User: How can a helical minibinder grip a stretch of strands and loops where greasy side chains lie among histidines and acids? The target is the bacterial UPF0311 protein AWL63_04665.

Target: MTDSSVPTLDFVFSIRVAVSAPVETGLVDGHRRRCIPITGGSVDGPRLHGVVMPLGADWQTIDSDGVTELDARYAIMAHDGTIIEVRNRGVRVAAPEVSDRLARGEPVDPALYYFRTAPRFTVAAGPHDWLRRTLFVGAGLRRPDHVLISIYAVG

Starting binder: DDDDDDEDDDEDLEDFVKIMRKAFKKFLKKEGDEVDEEDLEAFLAMMKKIYKTFDEFNGDGKSFAKALKDNPDALERLIRYFLRNR

Computed backbone of the complex, before any changes:
């Protein structure tokens, strides 16, 4: 009999989120706000095959202490035509000088930052309904023109 | 000769785009809204990109187009989502 008090993480799919140049929206007392448009992408994995719709954005708050709060809102089109809405909030944490490099779009060794998310999915009843019935953790890699997020289901 | 594959791919995408154009206009007429040509062209550009992305994954563009045609409720939800988030 397994001990259900210890959750597991099972890989279910990756999301490659293509992005364009950030749009700065304000600076308030060291809290830099910006919007990063989402231009497309792909979804691939054992549980889901689809594309990222080129609608949406990641809304970021970048703090002077190296913490970046992420709030991405977009949609995936599954191969069967189902729209899956995504709200993916998380944090990216690095030393302030590394955070500045990340914000400028410079390549950064992933060992120099922490990038984790807690995505939520909204989808109608059907073959993708398991996305509403499960909690997830995302592990992110930031590249100059996209973000790769590996999604794990919490068992 | 081998040019048939290129001609068929272009024809399939063009047929898909024609279907998406009709669906978008039909949806707006049904909702009592006017068709904004900028919205229509942005919607079609999005659908072309989605088709091509699936096609790059093992040639799934045609099967995606068929799945969407066979599921008019999904297509309606897609158009509504686009208009809400454009």
């Amino acid at each position: 009999m397994t001990d259900s008090s210890v959750p597991t993480l099972d890989f279910v799919f990756s999301i490659r989120v293509a992005v364009s140049a950030p749009v700065e929206t304000g600076l308030v007392d060291g809290h830099r706000r910006r919007c990063i448009p989402i231009t497309g992408g792909s979804v691939d994995g054992p549980r889901l095959h689809g594309v990222v719709m080129p609608l949406g954005a990641d809304w970021q708050t970048i703090d002077s202490d190296g913490v970046t709060e992420l709030d991405a809102r977009y949609a995936i089109m599954a191969h069967d035509g189902t729209i899956i809405e995504v709200r993916n909030r998380g944090v990216r944490v690095a030393a302030p000088e590394v955070s500045d490099r990340l914000a400028r779009g410079e390549p950064v060794d992933p060992a120099l930052y922490y990038f984790r998310t807690a995505p939520r999915f909204t989808v109608a009843a059907g073959p993708h309904d398991w996305l509403r019935r499960t909690l997830f953790v995302g592990a992110g890699l930031r590249r100059p023109d996209h973000v790769l997020i590996s999604i794990y289901a919490v068992g | 000769d081998d040019d048939d594959d290129d001609e068929d791919d272009d024809e399939d995408l063009e047929d898909f785009v024609k279907i998406m154009r009709k669906a978008f206009k039909k949806f707006l007429k049904k909702e009592g809204d006017e068709v904004d040509e900028e919205d229509l062209e942005a919607f079609l550009a999005m659908m072309k990109k989605i088709y091509k992305t699936f096609d790059e994954f093992n040639g799934d563009g045609k099967s995606f187009a068929k799945a969407l045609k066979d599921n008019p409720d999904a297509l309606e939800r897609l158009i509504r989502y686009f208009l809400r988030n454009r």

Advisor: It has to cover nonpolar surface while offering partners to any polar groups it takes away from water. All structures and outcomes here are computed predictions, with no experimental measurements behind them. Each trial modifies the baseline, the best design so far, and is compared with it.

User: Where does D60T stand against the baseline?

Advisor: Behind it, by prediction. Asp60, on binder helix 3, hydrogen-bonds to target His49 and rests against His79. Threonine may lack the reach or charge for that role, but the variant has no reliable pose to confirm this.

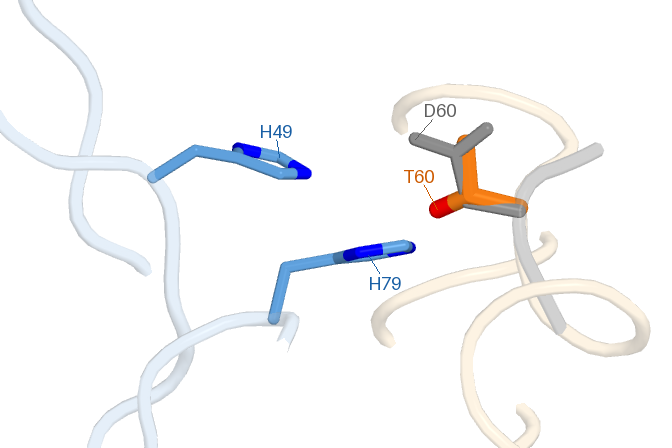
D60T beside target His49 and His79, with the old side chain gray, the new one orange and target residues blue. The close-ups each come from a single predicted structure, whose polar contacts are dashed; some don't hold up in repeat predictions, and the text doesn't count them.

User: How does F64Y change affinity?

Advisor: It is predicted to lower it. Phe64, on helix 3, lies against target Met77 and His79. An added hydroxyl could be costly to bury there, though the tyrosine's placement is uncertain.

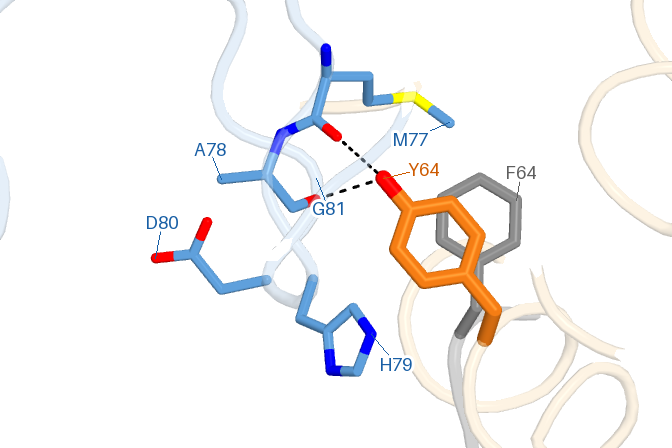
F64Y near target Met77, His79 and Asp80.

User: Does F54A+D60A make a better or worse binder?

Advisor: A far worse one, as modelled. Phe54, on helix 2, covers target His49, Gly50, Val51 and His79. The replacements remove both its ring and Asp60's carboxylate, and no dependable pose emerges to apportion the damage.

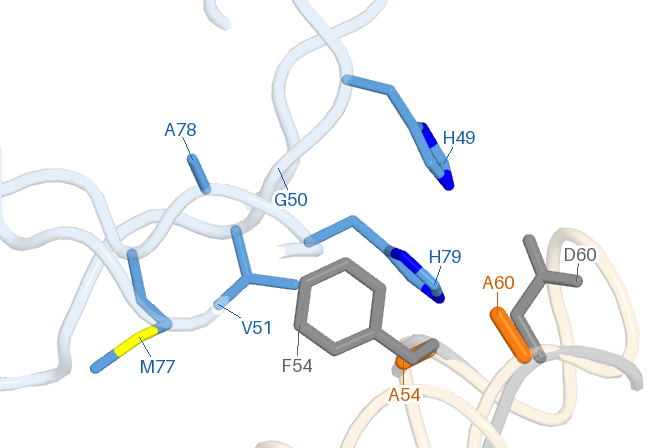
F54A+D60A laid onto the earlier design's pose, near target His49, Val51 and His79.

User: Where does F57S rank?

Advisor: Ahead in predicted binding, so it becomes the baseline. Phe57, on helix 2, leans on target His49, which serine only grazes. The ring seems dispensable, but reduced contact does not itself explain the gain.

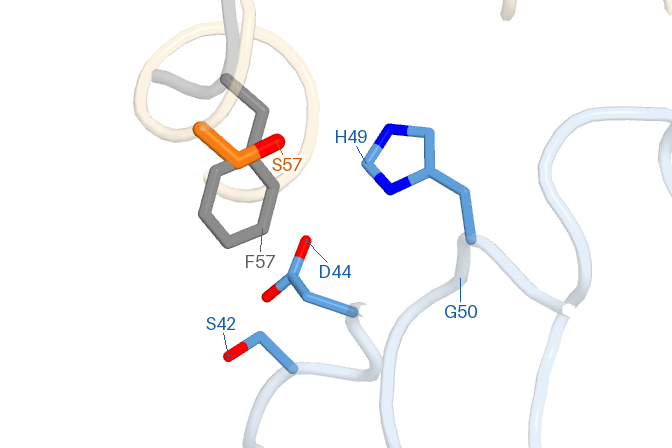
F57S near target Ser42, Asp44 and His49.

User: What does A67N do to affinity?

Advisor: It raises predicted affinity greatly and is carried forward. Ala67, on helix 3, simply touches target Asp80. Asparagine keeps that contact and hydrogen-bonds to both the backbone and side chain of target His79, so its amide probably suits this polar loop.

Binder Asp60 also gains a hydrogen bond to His79. Binder Lys49 and Asn58 meet target Pro54 and His49 respectively, while binder Asn85 leaves target Leu55.

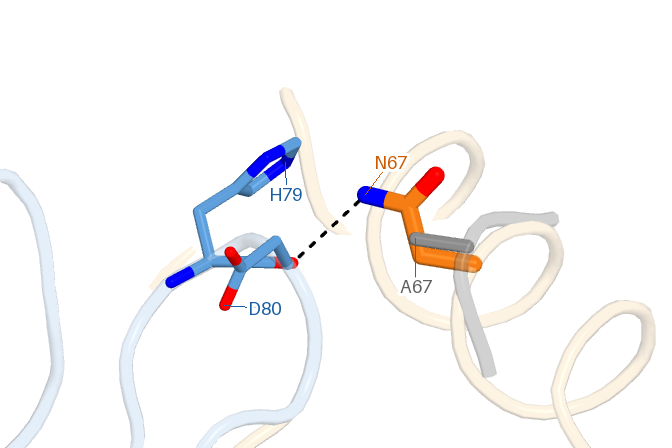
A67N beside target His79 and Asp80.

User: Is the binder better or worse with F54I+S63T?

Advisor: Far worse, by prediction. Binder Phe54 now reaches target Met77 as well, and Ser63, on helix 3, hydrogen-bonds to target His79. Both new side chains branch near the backbone and may fit poorly, but the pose is unresolved and neither can be singled out.

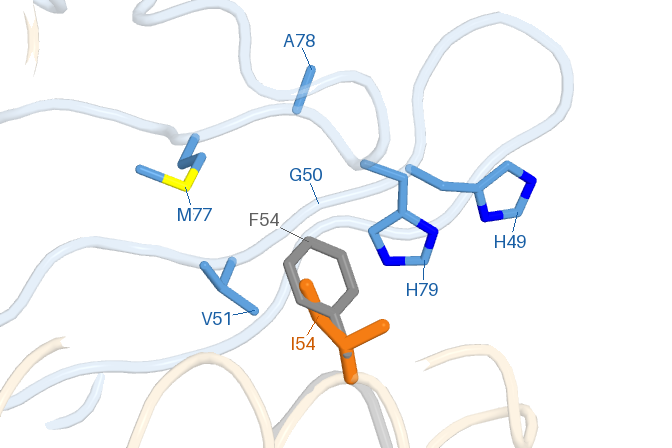
F54I near target His49, Val51, Met77 and His79.

User: How does D60G+S63N compare with the baseline?

Advisor: It is predicted to fall far behind. Binder Asp60 bonds to target His49 and His79, and Ser63 to His79, whereas neither replacement holds a lasting contact. Binder Asn58 also loses His49, and Phe64's backbone loses its bond to His79, suggesting an interdependent polar network.

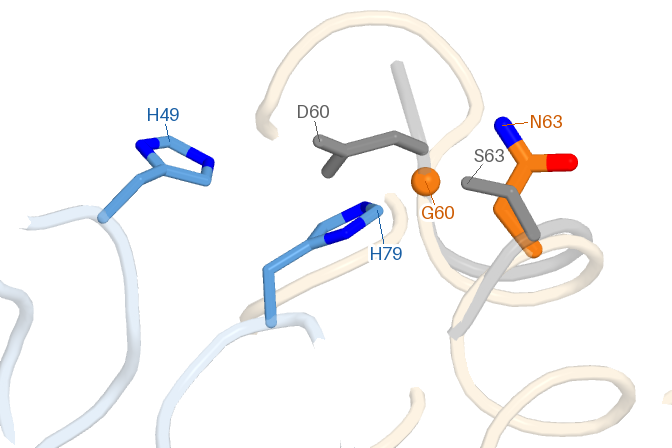
D60G+S63N beside target His49 and His79.

User: How does K49R+F54M affect affinity?

Advisor: Computed affinity drops sharply. On helix 2, arginine preserves Lys49's hydrogen bond to the target Thr39 backbone and its contact with Pro54. Methionine loses Phe54's contacts with target His49 and Met77, and bonds to target His79 from binder Ser63 and the Asp60 and Phe64 backbones disappear. The missing ring is a plausible cause, though this trial does not isolate it.

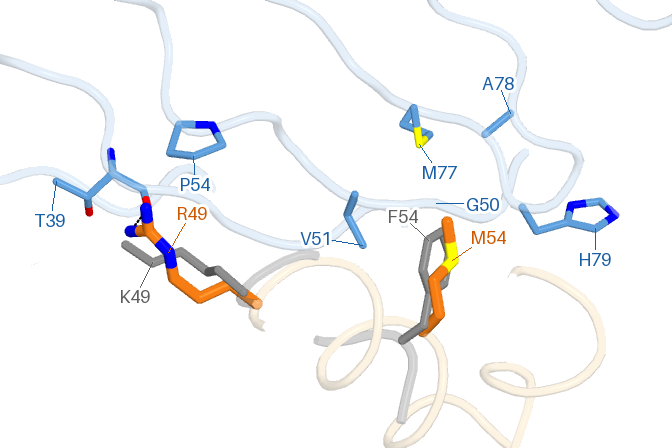
K49R+F54M near target Thr39, Val51, Pro54 and His79.

User: Does D60N+F82W improve or worsen the binder?

Advisor: It makes a much worse one in the predictions. Binder Asn60 keeps most of aspartate's contacts but loses the side-chain bond to target His79. On helix 4, Trp82 meets target Leu55 as phenylalanine does, while binder Lys49 leaves target Pro54. Lost charge or added bulk could be responsible.

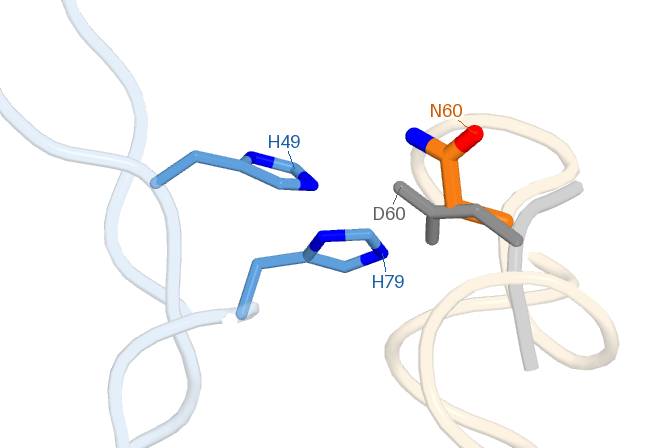
D60N beside target His49 and His79.

User: Where does Y81R stand?

Advisor: Far behind, as computed. Tyr81, on helix 4, spreads across target Met53, Leu55, Ala75, Ile83 and Glu85. Arginine has no trustworthy pose, and its charge probably suits this mostly nonpolar patch poorly despite the nearby acid.

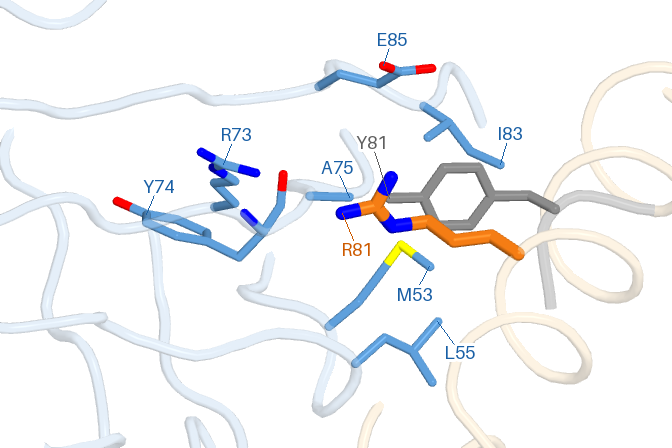
Y81R near target Met53, Leu55, Ile83 and Glu85.

User: How does N67S+A74R change affinity?

Advisor: Predicted affinity is about the same, so the baseline stays. Binder Ser67 still touches target Asp80 but gives up asparagine's bonds to His79. On helix 4, Ala74 only brushes target Gly81, whereas arginine rests on it, forms a salt bridge with Asp80 and bonds to that residue's backbone. Binder Leu68 also reaches Gly81, while Lys49 leaves target Pro54. Gains and losses may cancel.

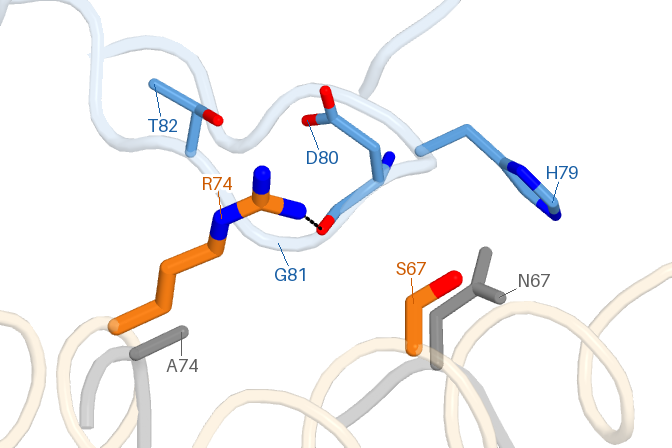
N67S+A74R near target His79, Asp80 and Gly81.

User: Does F54Y give a better or worse binder?

Advisor: A far worse one is predicted. Binder Phe54 fits among target His49, Gly50, Val51, Met77 and His79, perhaps leaving no room for a hydroxyl. The variant's contacts cannot be assigned reliably.

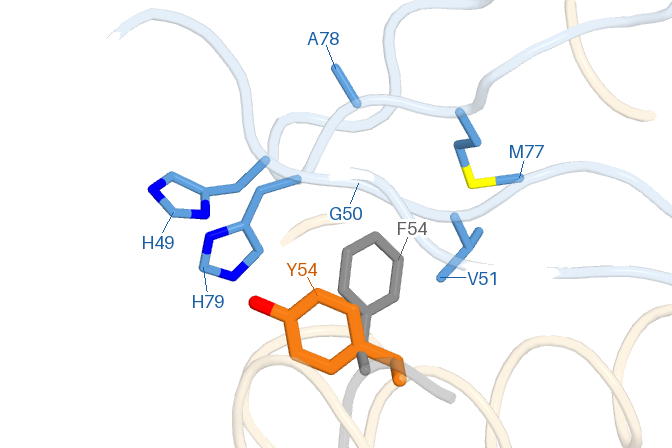
F54Y near target His49, Val51, Met77 and His79.

User: Where does T53I fall relative to the baseline?

Advisor: Far behind in modelled binding. Thr53, on helix 2, touches target Val51, and so does isoleucine. However, binder Asp60 and the Phe64 backbone each lose a bond to target His79, so the larger side chain may shift how the binder sits.

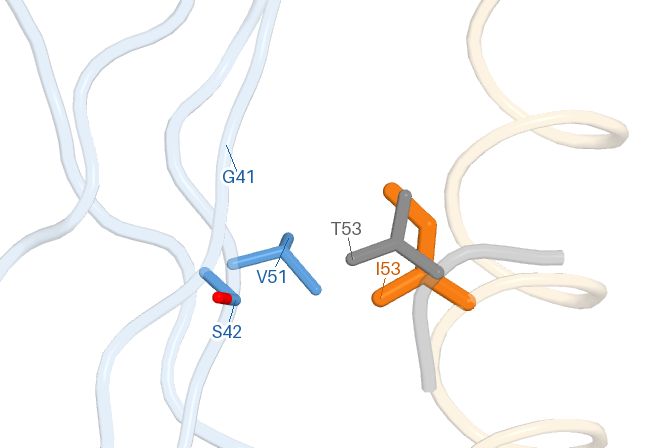
T53I near target Gly41, Ser42 and Val51.

User: What happens to affinity with L78K?

Advisor: It is expected to fall steeply. Leu78, on helix 4, sits against target Met77 and Ile83. Lysine would bring a charge into that greasy spot, a likely penalty, although its position is unresolved.

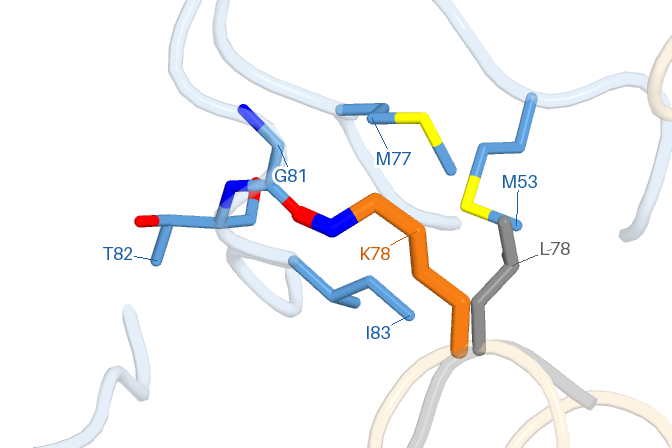
L78K near target Met53, Met77 and Ile83.

User: Is T53R+F82K a better or worse binder?

Advisor: Much worse, by prediction, with no settled pose. Binder Thr53 and Phe82 touch target Val51 and Leu55 respectively. Both replacements put long, charged side chains by nonpolar partners, and either could hurt.

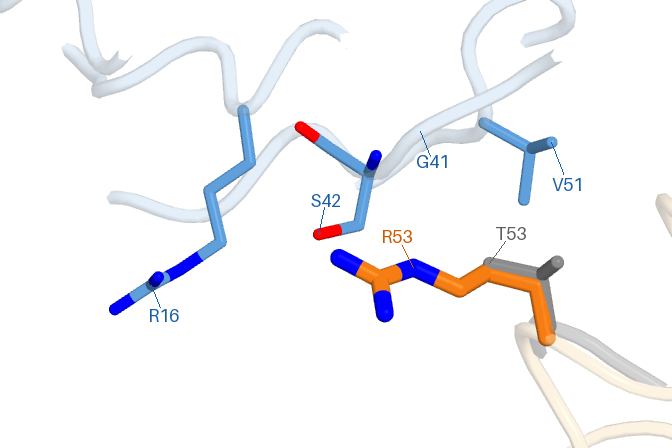
T53R laid onto the earlier design's pose, near target Arg16, Gly41, Ser42 and Val51.

User: Where does A74K+L78A rank?

Advisor: Ahead in the predictions, making it the new baseline. Where binder Ala74 scarcely reaches target Gly81, lysine lies against it and engages Asp80 through a salt bridge and a bond to its backbone. Binder Ala78 only skims leucine's partners, target Met77 and Ile83, while binder Ile50 now meets Met77. Charge pairing and repacking may both help, but their effects are not separated.

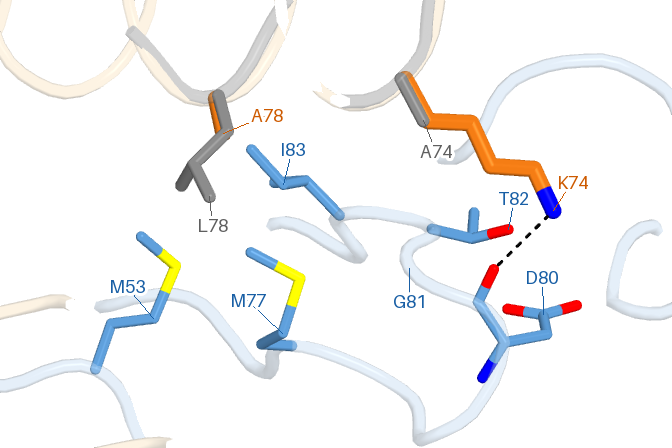
A74K+L78A near target Met77, Asp80, Gly81 and Ile83.

User: How does F54A alone change affinity?

Advisor: It lowers predicted affinity. Binder Phe54 covers target His49, Gly50, Val51 and His79, but alanine just grazes Val51. Binder Ile50 trades target Met77 for Met53 and Pro54, and His49 loses its contact with binder Asn58 and its bond to Asp60. The ring appears to keep its neighbors positioned.

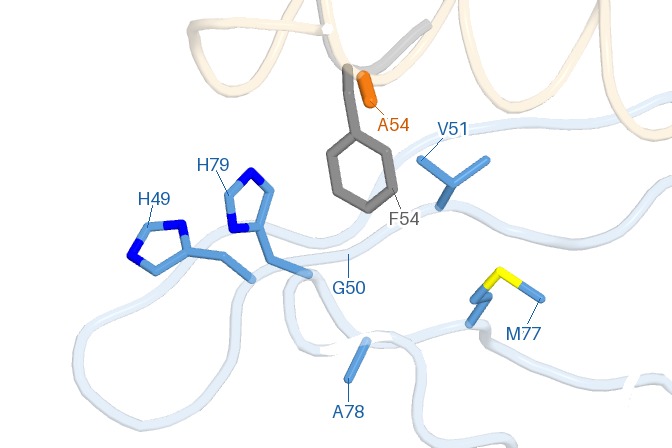
F54A near target His49, Gly50, Val51 and His79.

User: Does T53M make the binder better or worse?

Advisor: Worse, as modelled. The binder's new methionine keeps threonine's contact with target Val51 and adds Gly41. These contacts do not explain the decline, but they show that touching more surface need not help.

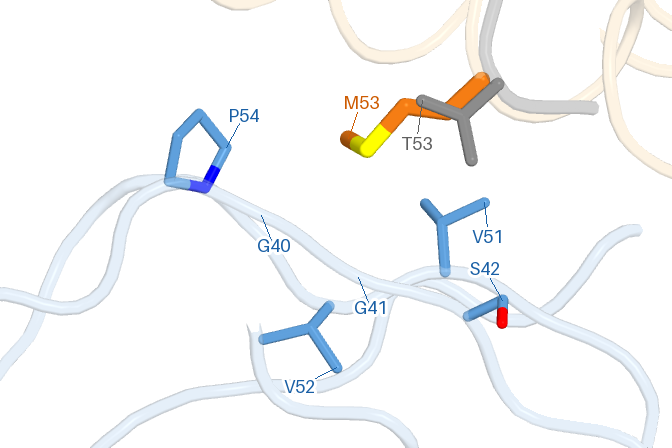
T53M near target Gly41, Ser42 and Val51.

User: Which design is best overall, and what does this target want?

Advisor: The best carries F57S+A67N+A74K+L78A. It is predicted to bind far better than the start, with a confidently modelled interface.

Final binder: DDDDDDEDDDEDLEDFVKIMRKAFKKFLKKEGDEVDEEDLEAFLAMMKKIYKTFDESNGDGKSFAKNLKDNPDKLERAIRYFLRNR

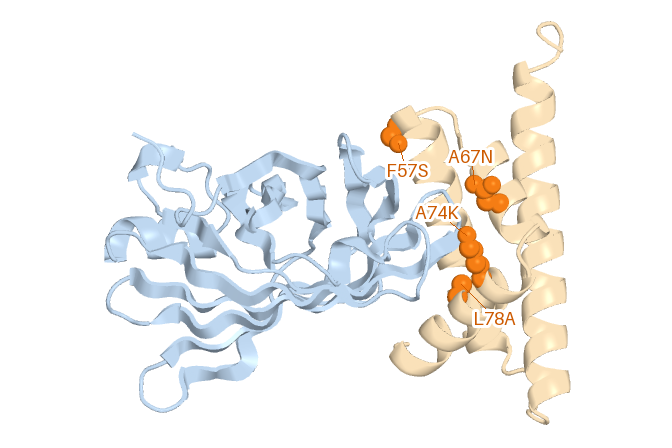
The whole final complex, with the target pale blue, the binder pale orange and side chains that differ from the start as orange spheres.

The predictions favor nonpolar packing built around binder Phe54 over target Val51 and its neighbors, Phe64 against Met77 and His79, and Tyr81 across Met53, Leu55 and Ile83. Binder Met46, Ile50 and Phe82 extend that surface, and Lys49 bonds to the target Thr39 backbone.

They also favor polar partners for the target's loop: binder Asp60, Ser63 and Asn67 around His79, with Asp60 also holding His49, and Lys74 facing Asp80. Small side chains suit binder position 57 and, alongside Lys74, position 78.

On the binder, they argue against replacing Phe54, adding a hydroxyl to Phe64, enlarging Thr53, removing Asp60's carboxylate or putting positive charge at 78 or 81.